# A helical minibinder against a RelE/ParE family toxin

The binder covered a surface of its target, a type II toxin-antitoxin system RelE/ParE family toxin from the Bacteroidota/Chlorobiota group, where an N-terminal strand lay beside helices bearing aromatic, aliphatic and charged side chains. The 72-residue minibinder met this surface mainly with helix 1, joined by helix 3 and the ends of the chain. All structures and binding effects described here were computed, and none was measured.

Target sequence: MRILEPFEDHFWEFYNSLPDQAKKKVDYVLQMVITLDRIPKQFFKHLVDGIYEIRIKSGSDIYRIFCFFDEGKPVILLNAIQKKTQKTPRKELERAKSLRSKYYESKDD

Starting binder sequence: PTAEEVYDQVKFLAELFKHRMEHAGTGEARRTWKRLMNAAREVARRYERGELDLPAIAAEWAKLFEGLEAAQ

Predicted starting complex, target first:
């Protein structure tokens, strides 16, 4: 079992903005991230430098949740986006890296 | 996983149920999500009171997860 931990309010703001059908799909994909020993790559993919994305398709809409693994600890949920294409914007990837740095700074308090 | 890690996951579920309740489209759906949210919060409180060891909180988490699946 993996543990999900949202960092700040980013995931919840994203989740609350979703239509009901997309919320159901996000719940389904998160259930697989929590329970499966090996997550199918269509739902979970390493991007770069230990940043991963959780990938959700709901009809024609594509959603991506950026995350990383804290050392022997939960999957930390960062920023999330809706995209029309499969390409991840560099800006959002850099934001995910910045949030990870912020997470580790707050942990050291 | 440790008991503390399962407790953190119970708190995640409680927050998810709260958000689903707040955005429910019907009174029936709202009541279902509210019941799940309250159940998850009670499990968290029992752990905070020292009433649940790892096997016990893991069993409670599994019940909450089944409730999430059923409410879809």
């Amino acid at each position: 079992m993996r543990i999900l931990e949202p960092f700040e309010d980013h995931f919840w703001e994203f989740y609350n903005s979703l239509p009901d059908q997309a919320k159901k799909k996000v719940d389904y994909v998160l259930q697989m991230v929590i329970t499966l020993d090996r997550i199918p790559k269509q739902f979970f993919k390493h991007l770069v430098d230990g940043i991963y994305e959780i990938r959700i398709k709901s009809g024609s809409d594509i959603y991506r949740i950026f995350c990383f693994f804290d050392e022997g600890k939960p999957v930390i949920l960062l920023n999330a986006i809706q995209k029309k294409t499969q390409k991840t914007p560099r800006k959002e990837l850099e934001r995910a890296k910045s949030l990870r740095s912020k997470y580790y700074e707050s942990k050291d308090d | 996983p440790t008991a503390e890690e399962v407790y953190d996951q119970v708190k995640f579920l409680a927050e998810l149920f709260k958000h689903r309740m707040e955005h429910a489209g019907t009174g029936e759906a709202r009541r279902t999500w509210k019941r799940l949210m309250n159940a998850a919060r009670e499990v968290a409180r029992r752990y905070e009171r020292g009433e649940l060891d790892l096997p016990a909180i893991a069993a409670e988490w599994a019940k909450l997860f089944e409730g999430l699946e059923a409410a879809q």

Each candidate carried one substitution and was ranked against the working design, meaning the best sequence up to that point.

## Helix 1 along the aromatic patch and the strand

With L16→V in the binder, affinity for the target was predicted to fall. The leucine had rested against target W12, Y15 and D27 from the middle of helix 1, whereas the valine variant could not be placed with confidence. Valine is shorter and branches close to the backbone, so it may have lacked the reach while also suiting the helix less well.

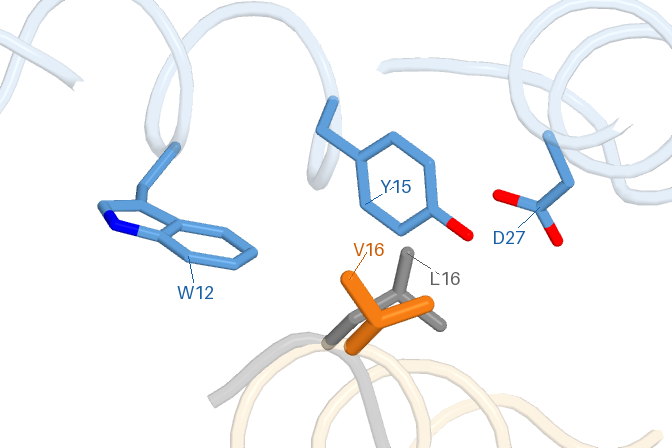
L16→V is shown with target W12, Y15 and D27, with the old side chain gray, the new one orange and target residues blue. Throughout, dashed lines are the polar contacts of just the one model drawn; the text counts only contacts that most of the models share.

The modelled interaction between the target and the V6→E variant suffered. Binder V6, early in helix 1, had only grazed target I3, and the variant gave no reliable docked structure. So slight a contact explained little, although a carboxylate may have been costly beside the target's nonpolar N-terminal side chains.

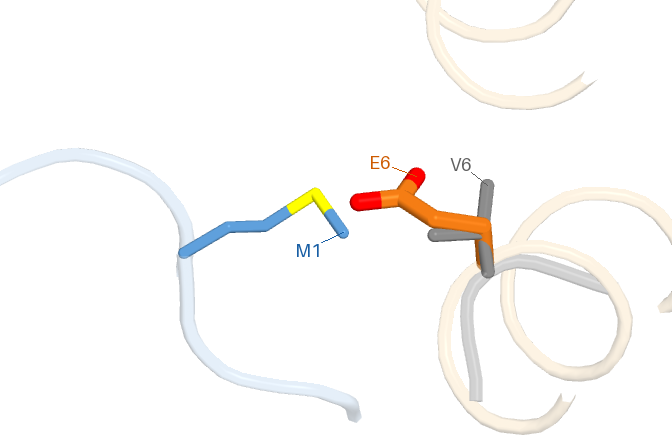
V6→E is shown near target M1, with the variant laid onto the earlier design's pose.

As a result of L16→F, predicted affinity was lost. No trustworthy arrangement replaced the leucine's contacts with target W12, Y15 and D27. Phenylalanine is amply hydrophobic, so I suspect the difficulty lay in fitting a broad, rigid ring between the helices.

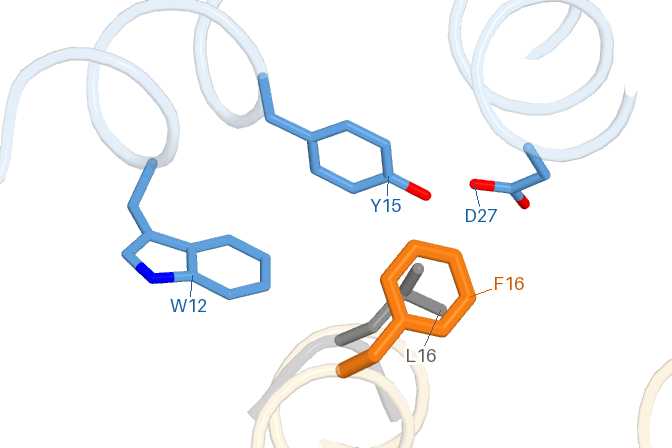
L16→F is shown with target W12, Y15 and D27.

For F12→S, the prediction was that binding went down. Binder F12 had spanned strand and helix, touching target L4, P6, F11 and W12, and without it the binding mode became uncertain. A small hydroxyl side chain presumably left much of that hydrophobic patch uncovered.

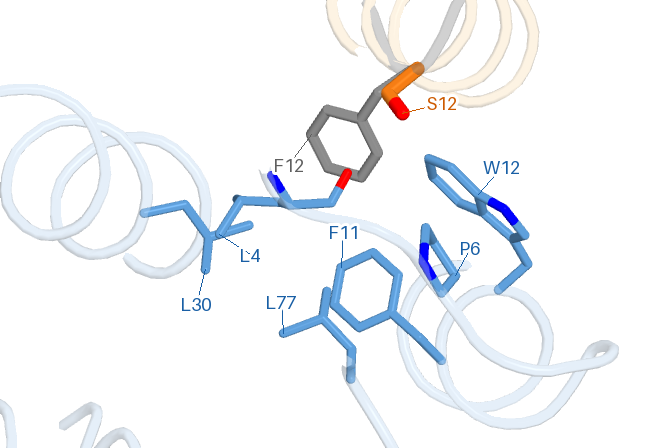
F12→S is laid onto the earlier design's pose among target L4, P6, F11, W12, L30 and L77.

When the binder carried H19→Q, its expected affinity held about steady. Farther along helix 1, the histidine had touched target W12, Y15 and N16 and hydrogen-bonded to N16. Glutamine kept that bond and both aromatic contacts, which probably made it a fair substitute, although binder Q9 lost its bond to the backbone of target L4. Histidine stayed.

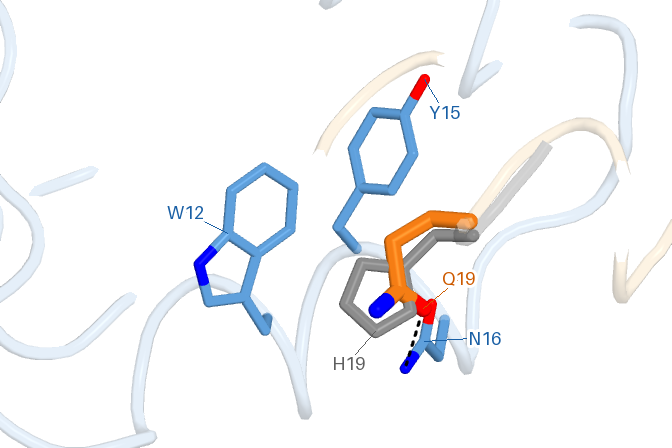
H19→Q is shown with target W12, Y15 and N16.

The computed interaction weakened for the L16→S variant. The leucine's packing against target W12, Y15 and D27 again gave way to an unresolved complex. With small polar, beta-branched and aromatic replacements all ranking lower, this site appeared to depend on leucine's shape as well as its hydrophobicity.

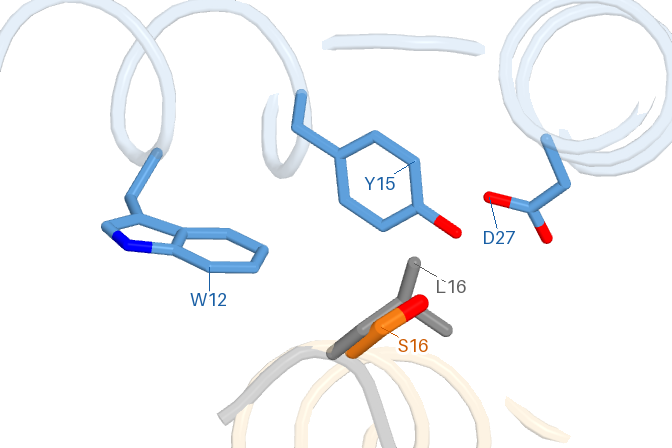
L16→S is shown with target W12, Y15 and D27.

The substitution F12→E cost predicted affinity. Where the ring had lain against target L4, P6, F11 and W12, glutamate offered a charge that would be expensive to bury, and no dependable pose emerged. Taken with serine, it suggested a need for a large nonpolar surface here.

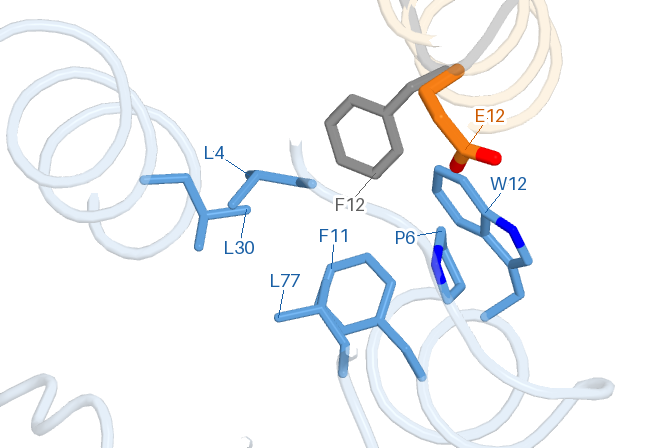
F12→E is laid onto the earlier design's pose among target L4, P6, F11, W12, L30 and L77.

The prediction for E15→K was essentially flat binding. Glutamate and lysine both leaned on target W12 from helix 1. Since reversing the charge mattered so little, the contact probably came from the methylene groups that the two share. Glutamate was retained.

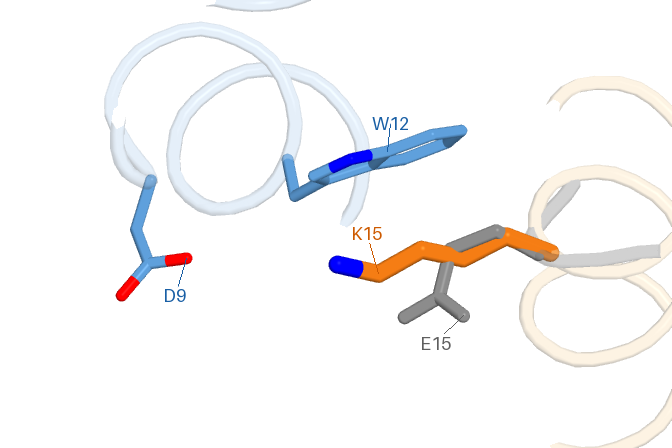
E15→K is shown with target D9 and W12.

## The start of helix 1 and the target's strand

With E5→I in the binder, affinity was expected to drop. Binder E5 had lain against target I3, but the isoleucine variant had no well-defined placement. That contact alone did not explain the result, though glutamate generally suits the exposed beginning of a helix better than isoleucine does. The starting sequence was still the working design.

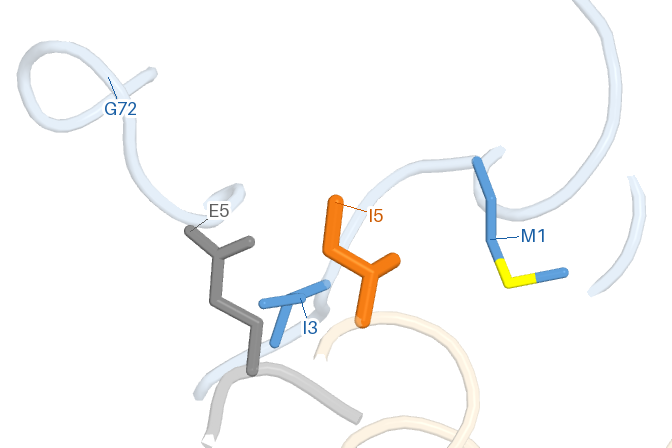
Binder E5→I is shown with target M1, I3 and G72.

The predicted interaction between the target and the D8→R variant benefited greatly. The aspartate had put a negative charge close to target E5, whereas arginine formed a salt bridge with that glutamate and packed against target I3. Turning repulsion into attraction was the likely main cause.

Nearby, binder E5 gained packing and a salt bridge with target K73, and binder Q9 reached target M1. Farther away, binder L16 lost contact with target D27, as did binder H19 with target Y15. R8 entered the working design.

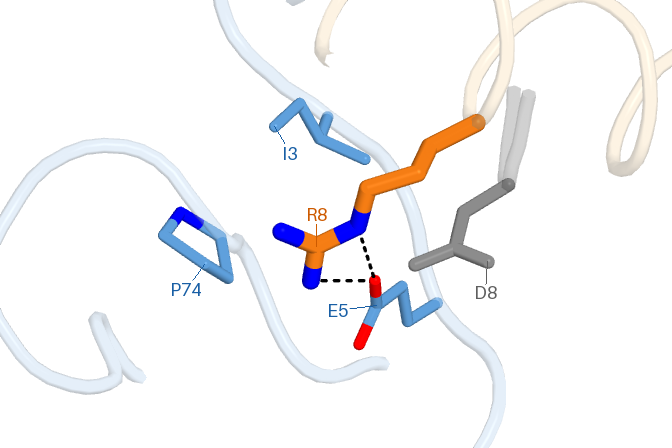
D8→R is shown with target I3, E5 and P74.

## The binder's C-terminus

As a result of Q72→N, modelled affinity was gained. In the terminal loop, both residues touched target K24, made a backbone hydrogen bond to it and hydrogen-bonded to target D27. The contacts therefore did not account for the gain, although a shorter amide may give up less freedom on binding. N72 was carried forward with R8.

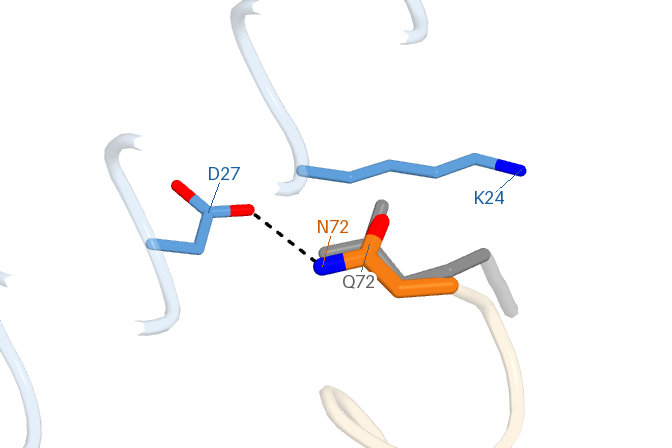
Q72→N is shown with target K24 and D27.

## Helix 1 beside the target's tryptophan and N-terminus

For E15→F, the calculation put binding down. Phenylalanine touched target W12 as glutamate had, but binder F12 lost a contact with target L30 that was present in the working design. The added ring may have disturbed its neighbour's seating, and the substitution was dropped.

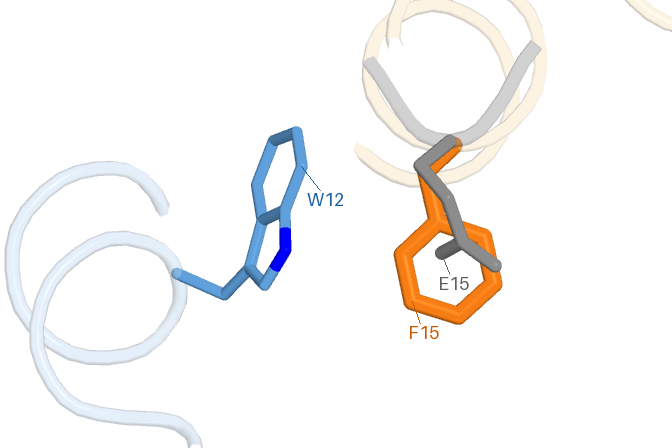
E15→F is shown with target W12.

When the binder carried V6→I, its predicted affinity stayed about level. Valine had only brushed target M1 in the working design, and the longer isoleucine packed against it. Meanwhile, binder Q9 lost a hydrogen bond to the backbone of target R2. The two changes may have offset each other, and V6 remained.

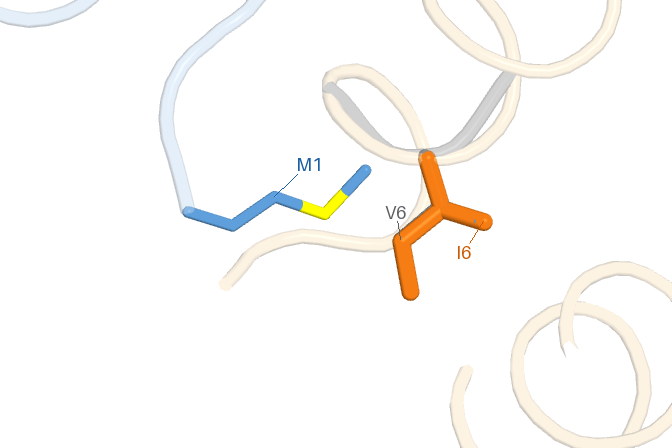
V6→I is shown with target M1.

The computed interaction strengthened markedly for the Q9→V variant. Glutamine had touched target M1 and I34 and hydrogen-bonded to the backbone of target R2 and L4. Valine gave up both bonds, kept the packing and added target I3. A buried amide must repay the cost of shedding water, so a compact hydrocarbon plausibly suited these three nonpolar neighbours better. V9 joined R8 and N72 in the working design.

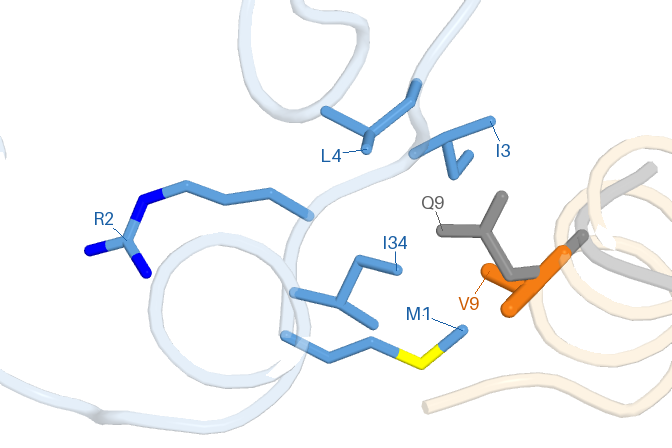
Q9→V is shown with target M1, R2, I3, L4 and I34.

Through E15→L, predicted affinity was neither appreciably gained nor lost. Leucine preserved the contact with target W12, while binder W61 parted from target M1. Extra hydrophobicity seemed to buy nothing at this position, which had accepted flexible chains more readily than a ring. E15 stayed.

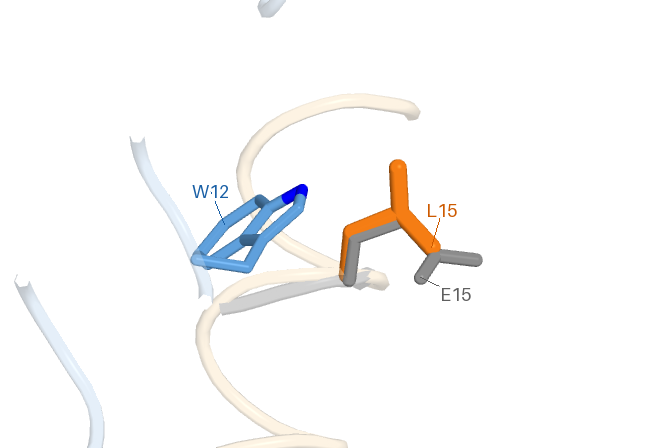
E15→L is shown with target W12.

## Helix 3 against the target's helical face

The call for F65→T was little change in modelled binding. In the working design, phenylalanine rested on target Q31. Threonine scarcely reached that residue, and binder E69 lost its hydrogen bond to it. These contacts apparently contributed little, and F65 was left in place.

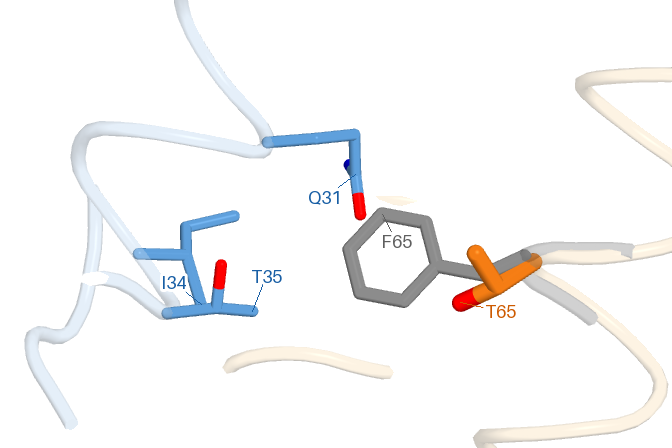
F65→T is shown with target Q31, I34 and T35.

## The interface as a whole

The best design overall was D8→R + Q9→V + Q72→N. It ranked far above the start, and its interface was predicted with confidence.

Final binder sequence: PTAEEVYRVVKFLAELFKHRMEHAGTGEARRTWKRLMNAAREVARRYERGELDLPAIAAEWAKLFEGLEAAN

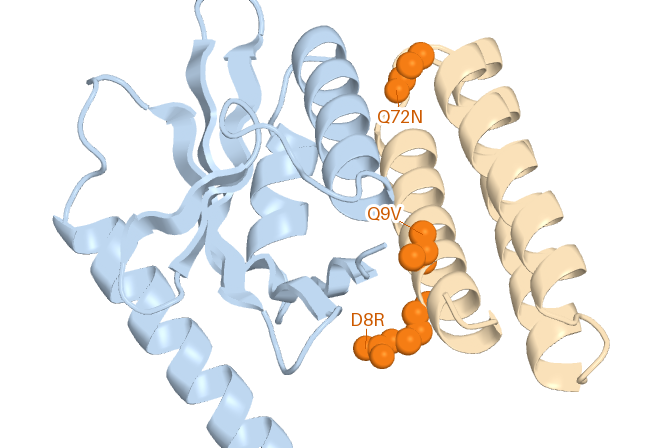
The final complex is shown with the target pale blue, the binder pale orange and the side chains that differ from the start as orange spheres.

The predictions favored a closely fitted hydrophobic stripe along binder helix 1. It comprised a compact valine at position 9 against target M1, I3 and I34, a phenylalanine at 12 among target L4, P6, F11, W12 and L30, and a leucine at 16 against target W12, Y15 and D27.

Around that stripe they favored complementary polar groups, with binder R8 opposite target E5, binder E5 opposite target K73, and the short amide of binder N72 beside target K24 and D27. Either histidine or glutamine served at binder position 19 as a hydrogen-bond partner for target N16. Binder R20 formed a salt bridge with target D27, and binder W61 covered target M1, I34 and T35, but neither was varied, so their importance remained untested.

The predictions argued against an acid at binder position 6 or 8, isoleucine at 5, a small polar or acidic residue at 12, smaller or aromatic replacements at 16, and phenylalanine at 15. They left room for valine or isoleucine at 6, for glutamate, lysine or leucine at 15, and for phenylalanine or threonine at 65.